Client: What surface does this 75-residue minibinder cover? Its target is a phosphotyrosine protein phosphatase I domain-containing protein from Candidatus Lokiarchaeota.

Target: MSIKNVLFICYANTCRSPAAEYIAKGLKQTKYKERLKNINFDSAGWHDAFDHAQPETQHYIEKKGVRFSDFRPKIISRELIEKQDLIIGMERYHLIKLKRRFRELKPHLEGKLFTLKEFNGDMESPNIPDPYKTGSENYRKILQIIEENVEILVKKIIEKNGTK

Starting binder: DDDDDDDDEADVLKAMFMDAIDEDDPEERRQKIARLIRRYAKNGSAEAREAMRRLMEKHRDELDDLFALFLRLTR

The predicted pose of the binder on its target:
């Protein structure tokens, strides 16, 4: 089956998952334009903390030439989840919350849930920690990890869709 | 409790802790966190206890004297 709709999730949808979404969108607009043209990337979170992404995330994305001005955090909903072919958490607990909150969807979600690092094959260190209030240097390091792993993820999606 | 897919105890603990900390009613929040402390501080894995310690440090302002309960139960 082809992967068309990809959802990144984290706790508040202000730090990690917006970065993942917009890095993927940037790759879709540039390096992998033809290969990703039918792939949709989105993000959401569990907690309504802010009505905007954190400035550090916005700065990182805009510095790469990707427009970020339309982003607004949103809360995970049943309707959003039912549309997805792949759901990528930043930490395992994000996915555990999803399975517990939406138990009735368990058969539908089977085979669709991974952390970003798990999807890329890192079962030993599957979590990307929350950079919120951890200082600028650590924040940037976490966003670099996300960027590296998102490019690996989009390559894997391209390969999976091309062999089917 | 649900341990589908053999989820790691520390990850389950974090999921439950974050649900509890998001509770709007301060008394309900306190009761939920105290229940988690009693369940995991003594009888949880070493990894789960360390995960709880880190979570409690991070959310110290929301926890009042529950941190003292945790320390008492973990020695």
């Amino acid at each position: 089956m082809s992967i068309k709709n990809v959802l990144f999730i984290c706790y508040a949808n202000t730090c990690r998952s917006p970065a993942a979404e917009y890095i993927a969108k940037g790759l879709k607009q540039t390096k992998y334009k033809e290969r990703l043209k039918n792939i949709n990337f989105d993000s959401a979170g569990w907690h309504d903390a802010f009505d905007h992404a954190q400035p550090e995330t916005q700065h990182y994305i805009e510095k790469k030439g990707v427009r970020f001005s339309d982003f607004r955090p949103k809360i995970i909903s049943r309707e959003l989840i039912e549309k997805q072919d792949l759901i990528i958490g930043m930490e395992r607990y994000h996915l555990i919350k999803l399975k517990r909150r939406f138990r009735e969807l368990k058969p539908h979600l089977e085979g669709k849930l991974f952390t970003l690092k798990e999807f890329n094959g890192d079962m030993e260190s599957p979590n990307i920690p929350d950079p919120y209030k951890t200082g600028s240097e650590n924040y940037r390091k976490i966003l670099q990890i996300i960027e590296e792993n998102v490019e690996i993820l989009v390559k894997k999606i391209i390969e999976k869709n091309g062999t089917k | 409790d649900d341990d589908d897919d053999d989820d790691d105890e520390a990850d389950v603990l974090k999921a439950m802790f974050m649900d509890a900390i998001d509770e709007d009613d301060p008394e309900e929040r306190r009761q939920k966190i105290a229940r988690l402390i009693r369940r995991y501080a003594k009888n949880g894995s070493a990894e789960a206890r360390e995960a709880m310690r880190r979570l409690m440090e991070k959310h110290r302002d929301e926890l009042d004297d529950l941190f003292a309960l945790f320390l008492r139960l973990t020695r």

Consultant: It covers a positively charged target helix, including R92, Y93, I96 and K97, and loops bearing Y11, E91 and D130. The binder's first helix supplies most contacts. All structures and outcomes here are computed predictions, not measurements.

Client: If we introduce M18H, K58R and H59Y, should we expect improvement?

Consultant: Yes, improvement is expected. In helix 1, H18 keeps methionine's packing against target Y11 and Y93 and adds a hydrogen bond to Y93. In helix 3, R58 retains the salt bridge to target D130 and gains packing against Y132, while Y59 grazes target Y11. Their contributions cannot be separated, and all three enter the current lead.

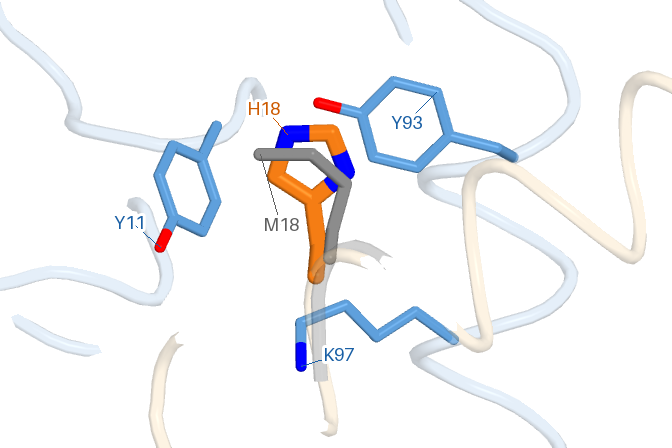
M18H beside target Y11, Y93 and K97, with the old side chain gray, the new orange and the target blue. Dashes in these pictures mark polar contacts in a single prediction; a bond that most other predictions lack is treated as absent in the text.

Client: Are K14R, D19E and D61P positive, negative or null for affinity?

Consultant: Negative, most likely, by prediction. Position 14 loses its salt bridge to target E91. D19 pairs with target K97, R100 and R101, whereas E19 only brushes K97, and P61 loses a faint contact with target K133. Preserving charge may be insufficient when reach changes.

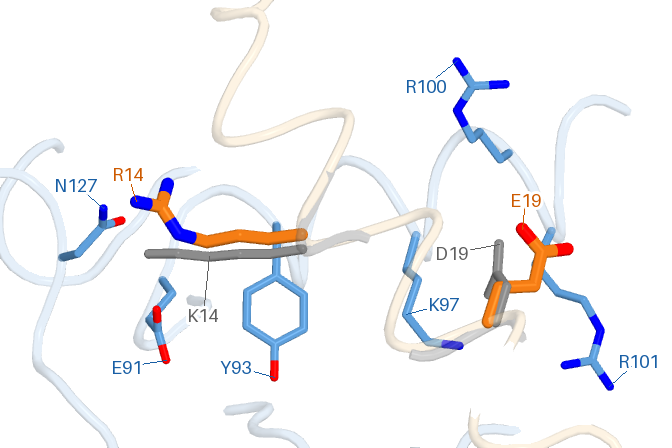
D19E and K14R with target E91, Y93, K97, R100 and R101.

Client: Do V12L, H18R and Y59E help or hurt?

Consultant: They are predicted to hurt badly. No reliable binding arrangement emerges, so the new contacts are unknown. Arginine may fit poorly where H18 meets the target tyrosines, but it is not tested alone.

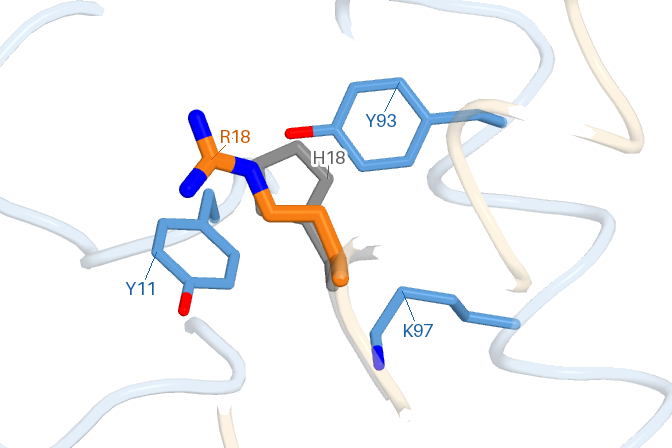
H18R with target Y11, Y93 and K97.

Client: True or false: a variant with D4S and Y59V binds about as well as the current lead?

Consultant: False; predicted binding is worse. Loop position 4 has no lasting contact either way. V59 loses the light touch on target Y11, while binder D19 loses target R101 and binder R58 leaves target Y132. The ring at 59 may support neighboring contacts.

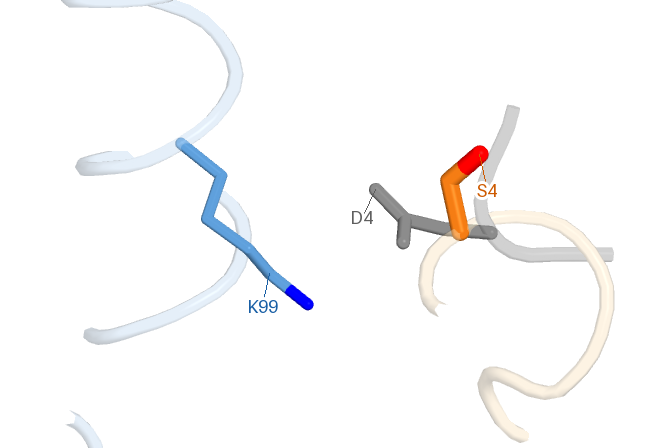
D4S with target K99.

Client: With D4Q, R58M and Y59L, would the complex be more or less stable?

Consultant: Much less stable, as modelled. Uncharged M58 gives up both target D130 and Y132, a plausible cause. Binder L59 and D22 also lose, respectively, a slight contact and packing with target Y11, while position 4 stays unengaged.

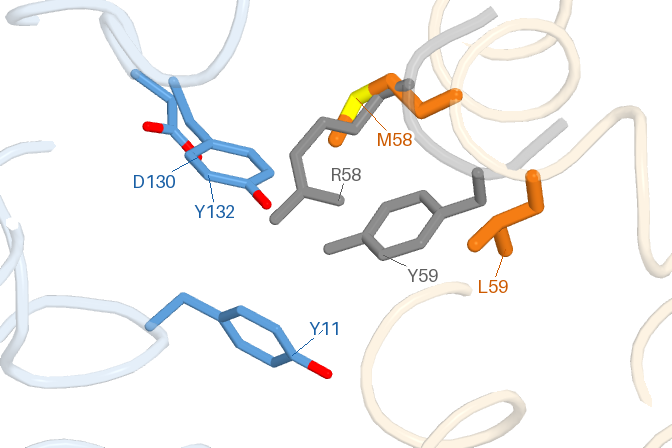
R58M and Y59L with target Y11, D130 and Y132.

Client: Should we expect D7N, I21T and D22H to improve the binder?

Consultant: No, expect a steep decline, with no dependable placement. In the current lead, D22 hydrogen-bonds to target Y11 and H47 and pairs with K97. Losing that carboxylate may matter most, although D7 also rests on target I96 and I21 skims target Y11.

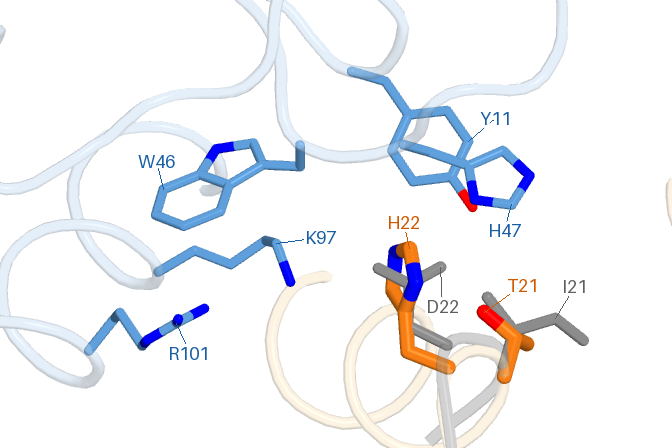
D22H and I21T with target Y11, H47 and K97.

Client: How would you rate M16Q, D19N and D22N for affinity?

Consultant: Strongly negative in the prediction, and the binder's position becomes uncertain. M16 only grazes target R100, but both aspartates form salt bridges. Asparagine keeps their size without their charge, suggesting that this basic patch needs acidic partners.

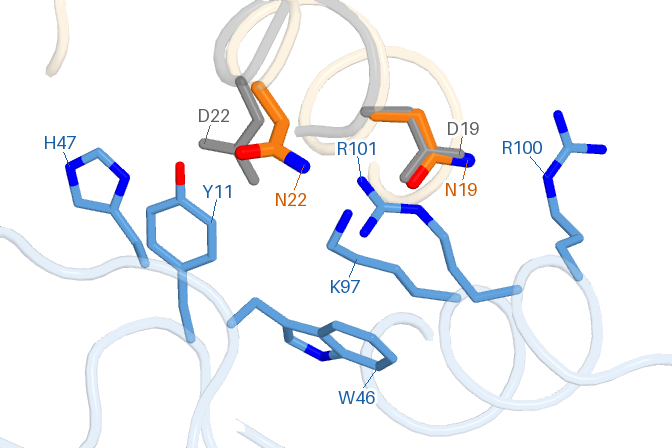
D22N and D19N overlaid on the earlier pose, with target Y11, H47, K97, R100 and R101.

Client: Does combining D2Y, H18L and D61N help or hurt?

Consultant: It hurts predicted binding greatly, even though the previously unengaged position 2 now lies against target R92, L95, I96 and K99. L18 still meets both target tyrosines but cannot hydrogen-bond to Y93, and N61 drops a slight contact with target K133. Binder D22 and R58 also lose packing. Added contacts need not mean a better design.

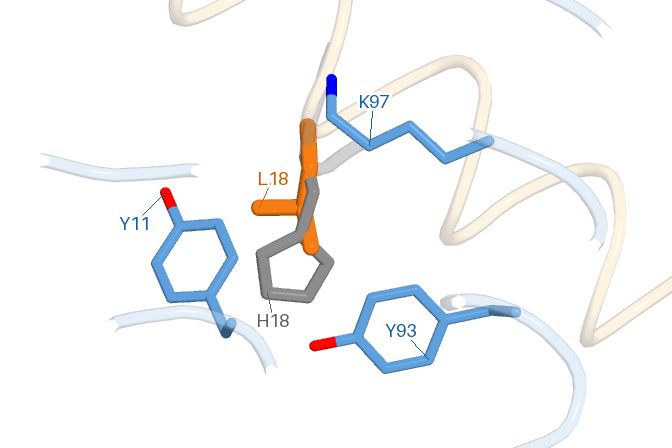
H18L with target Y11, Y93 and K97.

Client: True or false: D7E with D19A leaves binding about equal?

Consultant: False; the variant is expected to bind worse. E7 stays on target I96 and gains salt bridges to K99 and R100, but A19 forfeits those to target K97, R100 and R101. The loop's gain apparently cannot repay the helix's loss.

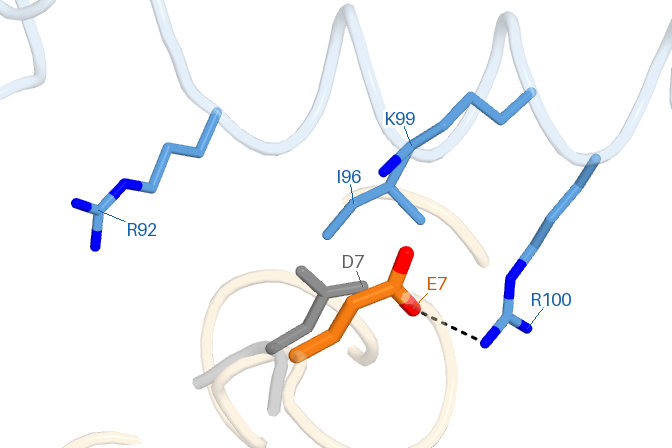
D7E with target I96, K99 and R100.

Client: Would D7G, H18V and D19R make the complex more or less stable?

Consultant: Far less stable by computation, with no trustworthy arrangement. Arginine at 19 probably repels the basic residues that aspartate attracts. The side chains that engage target I96 from position 7 and Y93 from position 18 are replaced too.

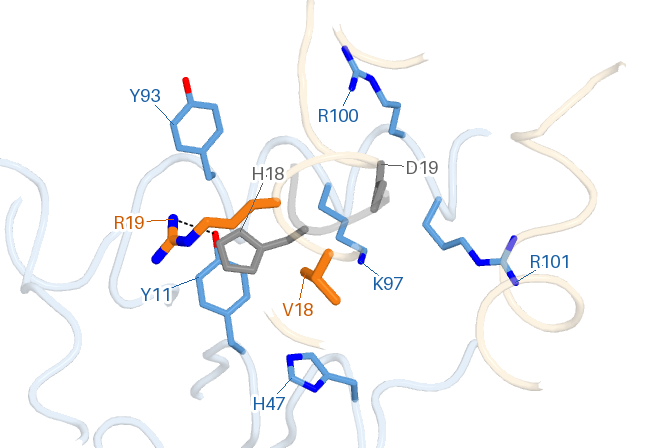
H18V and D19R with target Y11, Y93, K97, R100 and R101.

Client: If we make D22E and Y59N, should the binder improve?

Consultant: No, expect a decline. The longer E22 keeps target Y11 and K97 but loses the hydrogen bond to H47. N59 no longer touches target Y11, and binder R58 slips off target Y132. Either mutation could be responsible.

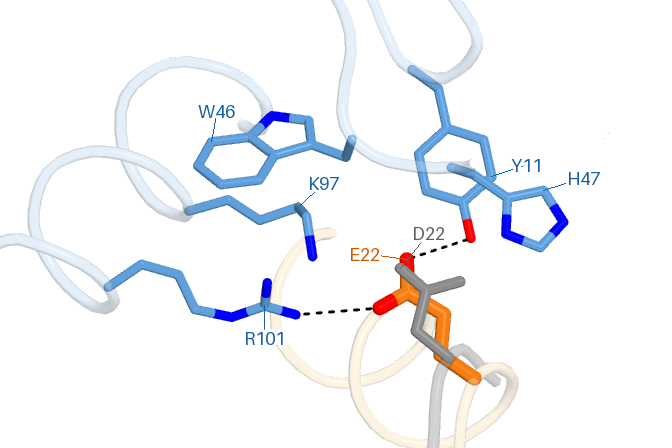
D22E with target Y11, H47 and K97.

Client: Positive, negative or null: E9D, V12I and H18F?

Consultant: Most likely negative for predicted affinity. In helix 1, position 9 remains unengaged and 12 still brushes target I96. F18 preserves the tyrosine packing without the hydrogen bond to target Y93, and binder R58 loses target Y132. Histidine's polarity seems to offer something a plain ring lacks.

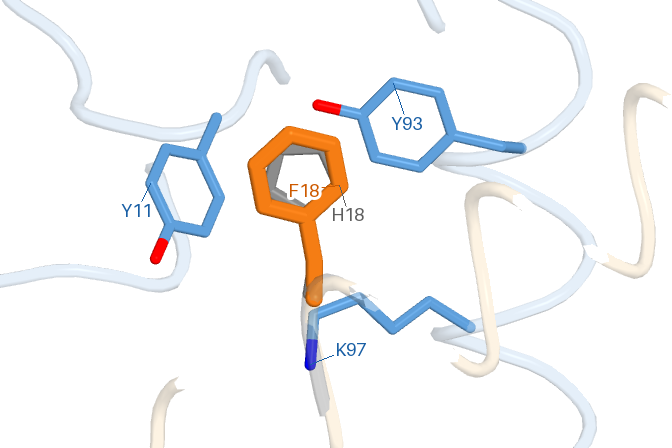
H18F with target Y11, Y93 and K97.

Client: Do M16L, I21M and S45T help or hurt?

Consultant: They help, the prediction says, and join the current lead. Helix 1 positions 16 and 21 still only graze target R100 and Y11, respectively, and loop position 45 stays out of contact. Binder D22 even loses its hydrogen bond to target H47, so the contacts do not explain the gain.

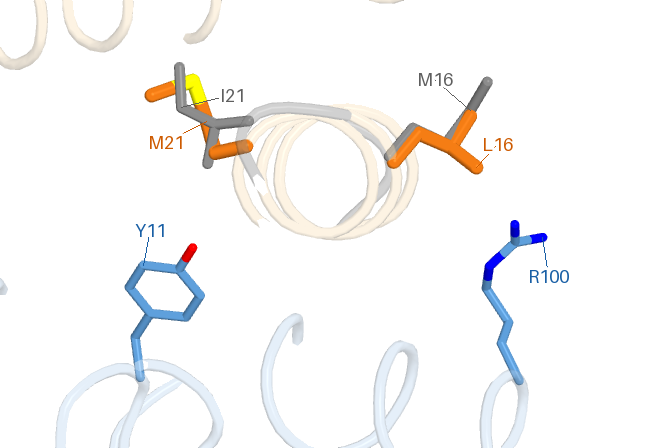
I21M and M16L with target Y11 and R100.

Client: True or false: adding D3E and D64P leaves binding about the same?

Consultant: False; modelled binding is better, and both are kept. Neither position holds a target contact before or after, so the reason is unclear. Proline might favor a useful backbone shape at helix 4, but that is conjecture.

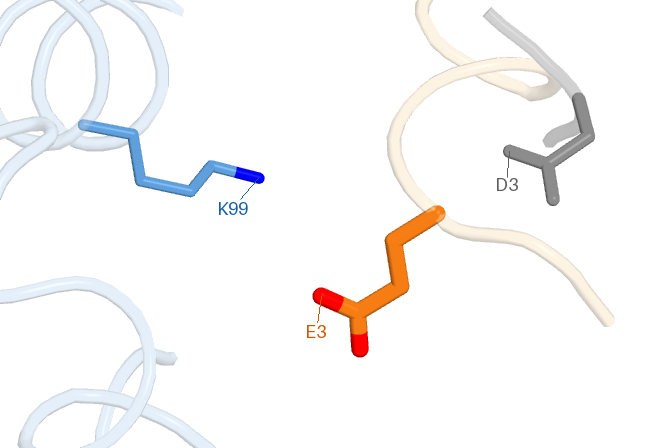
D3E with target K99, the old binder overlaid on the new pose.

Client: Would A15Y, H18E and D22W raise or lower the complex's stability?

Consultant: Predicted stability falls sharply, and no convincing placement remains. Small A15 sits against target I96 and K97, where tyrosine may crowd the interface. The other mutations remove the histidine bonded to target Y93 and an acid paired with target K97.

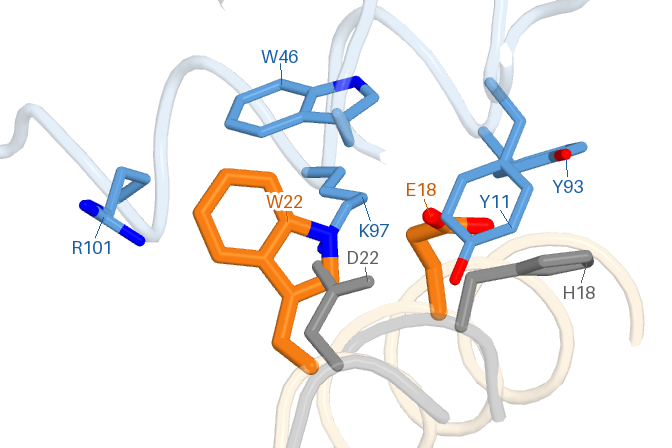
D22W and H18E overlaid on the earlier pose, with target Y11, Y93 and K97.

Client: Should we expect improvement from D5R and D7Y?

Consultant: No, expect no meaningful change, so the current lead stands. Position 5 remains unengaged. Y7 keeps target I96 and adds packing against R92 and a hydrogen bond to K99, without evident benefit.

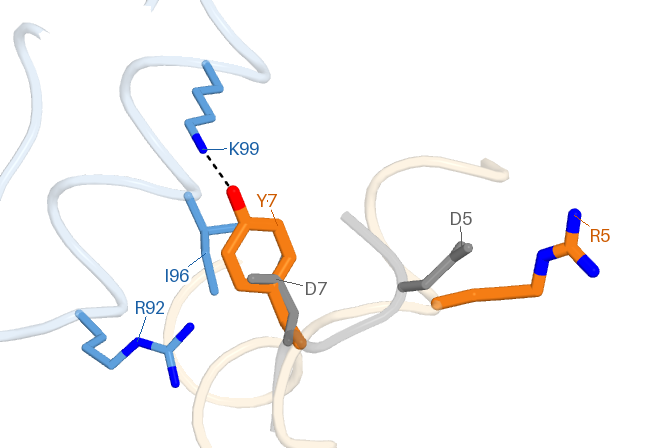
D7Y and D5R with target R92, I96 and K99.

Client: Which design is best overall?

Consultant: The one carrying D3E, M16L, M18H, I21M, S45T, K58R, H59Y and D64P. It is predicted to be far better than the start, with a confidently modelled interface.

Final binder: DDEDDDDDEADVLKALFHDAMDEDDPEERRQKIARLIRRYAKNGTAEAREAMRRLMERYRDELPDLFALFLRLTR

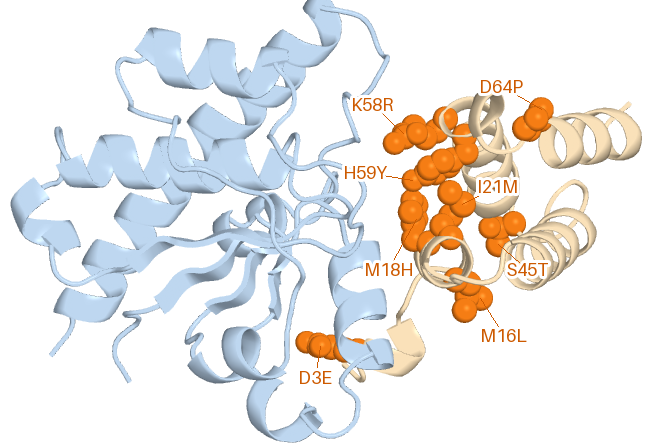
The final complex, with the target pale blue, the binder pale orange and side chains changed from the start as orange spheres.

Client: What does this target want from a binder?

Consultant: The predictions favor a first helix with short acids at 19 and 22: D19 pairs with target K97 and R100, and D22 engages target K97 and Y11. They favor histidine at 18, which packs against target Y11, Y93 and K97 and hydrogen-bonds to Y93. Alongside these, the best design keeps small A15 against target I96 and K97, and K14 opposite target E91.

In helix 3, the favored arrangement has R58 spanning target D130 and Y132, tyrosine at 59, and D61 paired with target K133. Extra contacts from the binder's N-terminal loop bring no evident gain.

The predictions argue against neutralizing, reversing or lengthening the acids at 19 and 22, replacing H18 or Y59, and removing the charge at 58. Since every variant combines mutations, these preferences for individual positions remain inferences.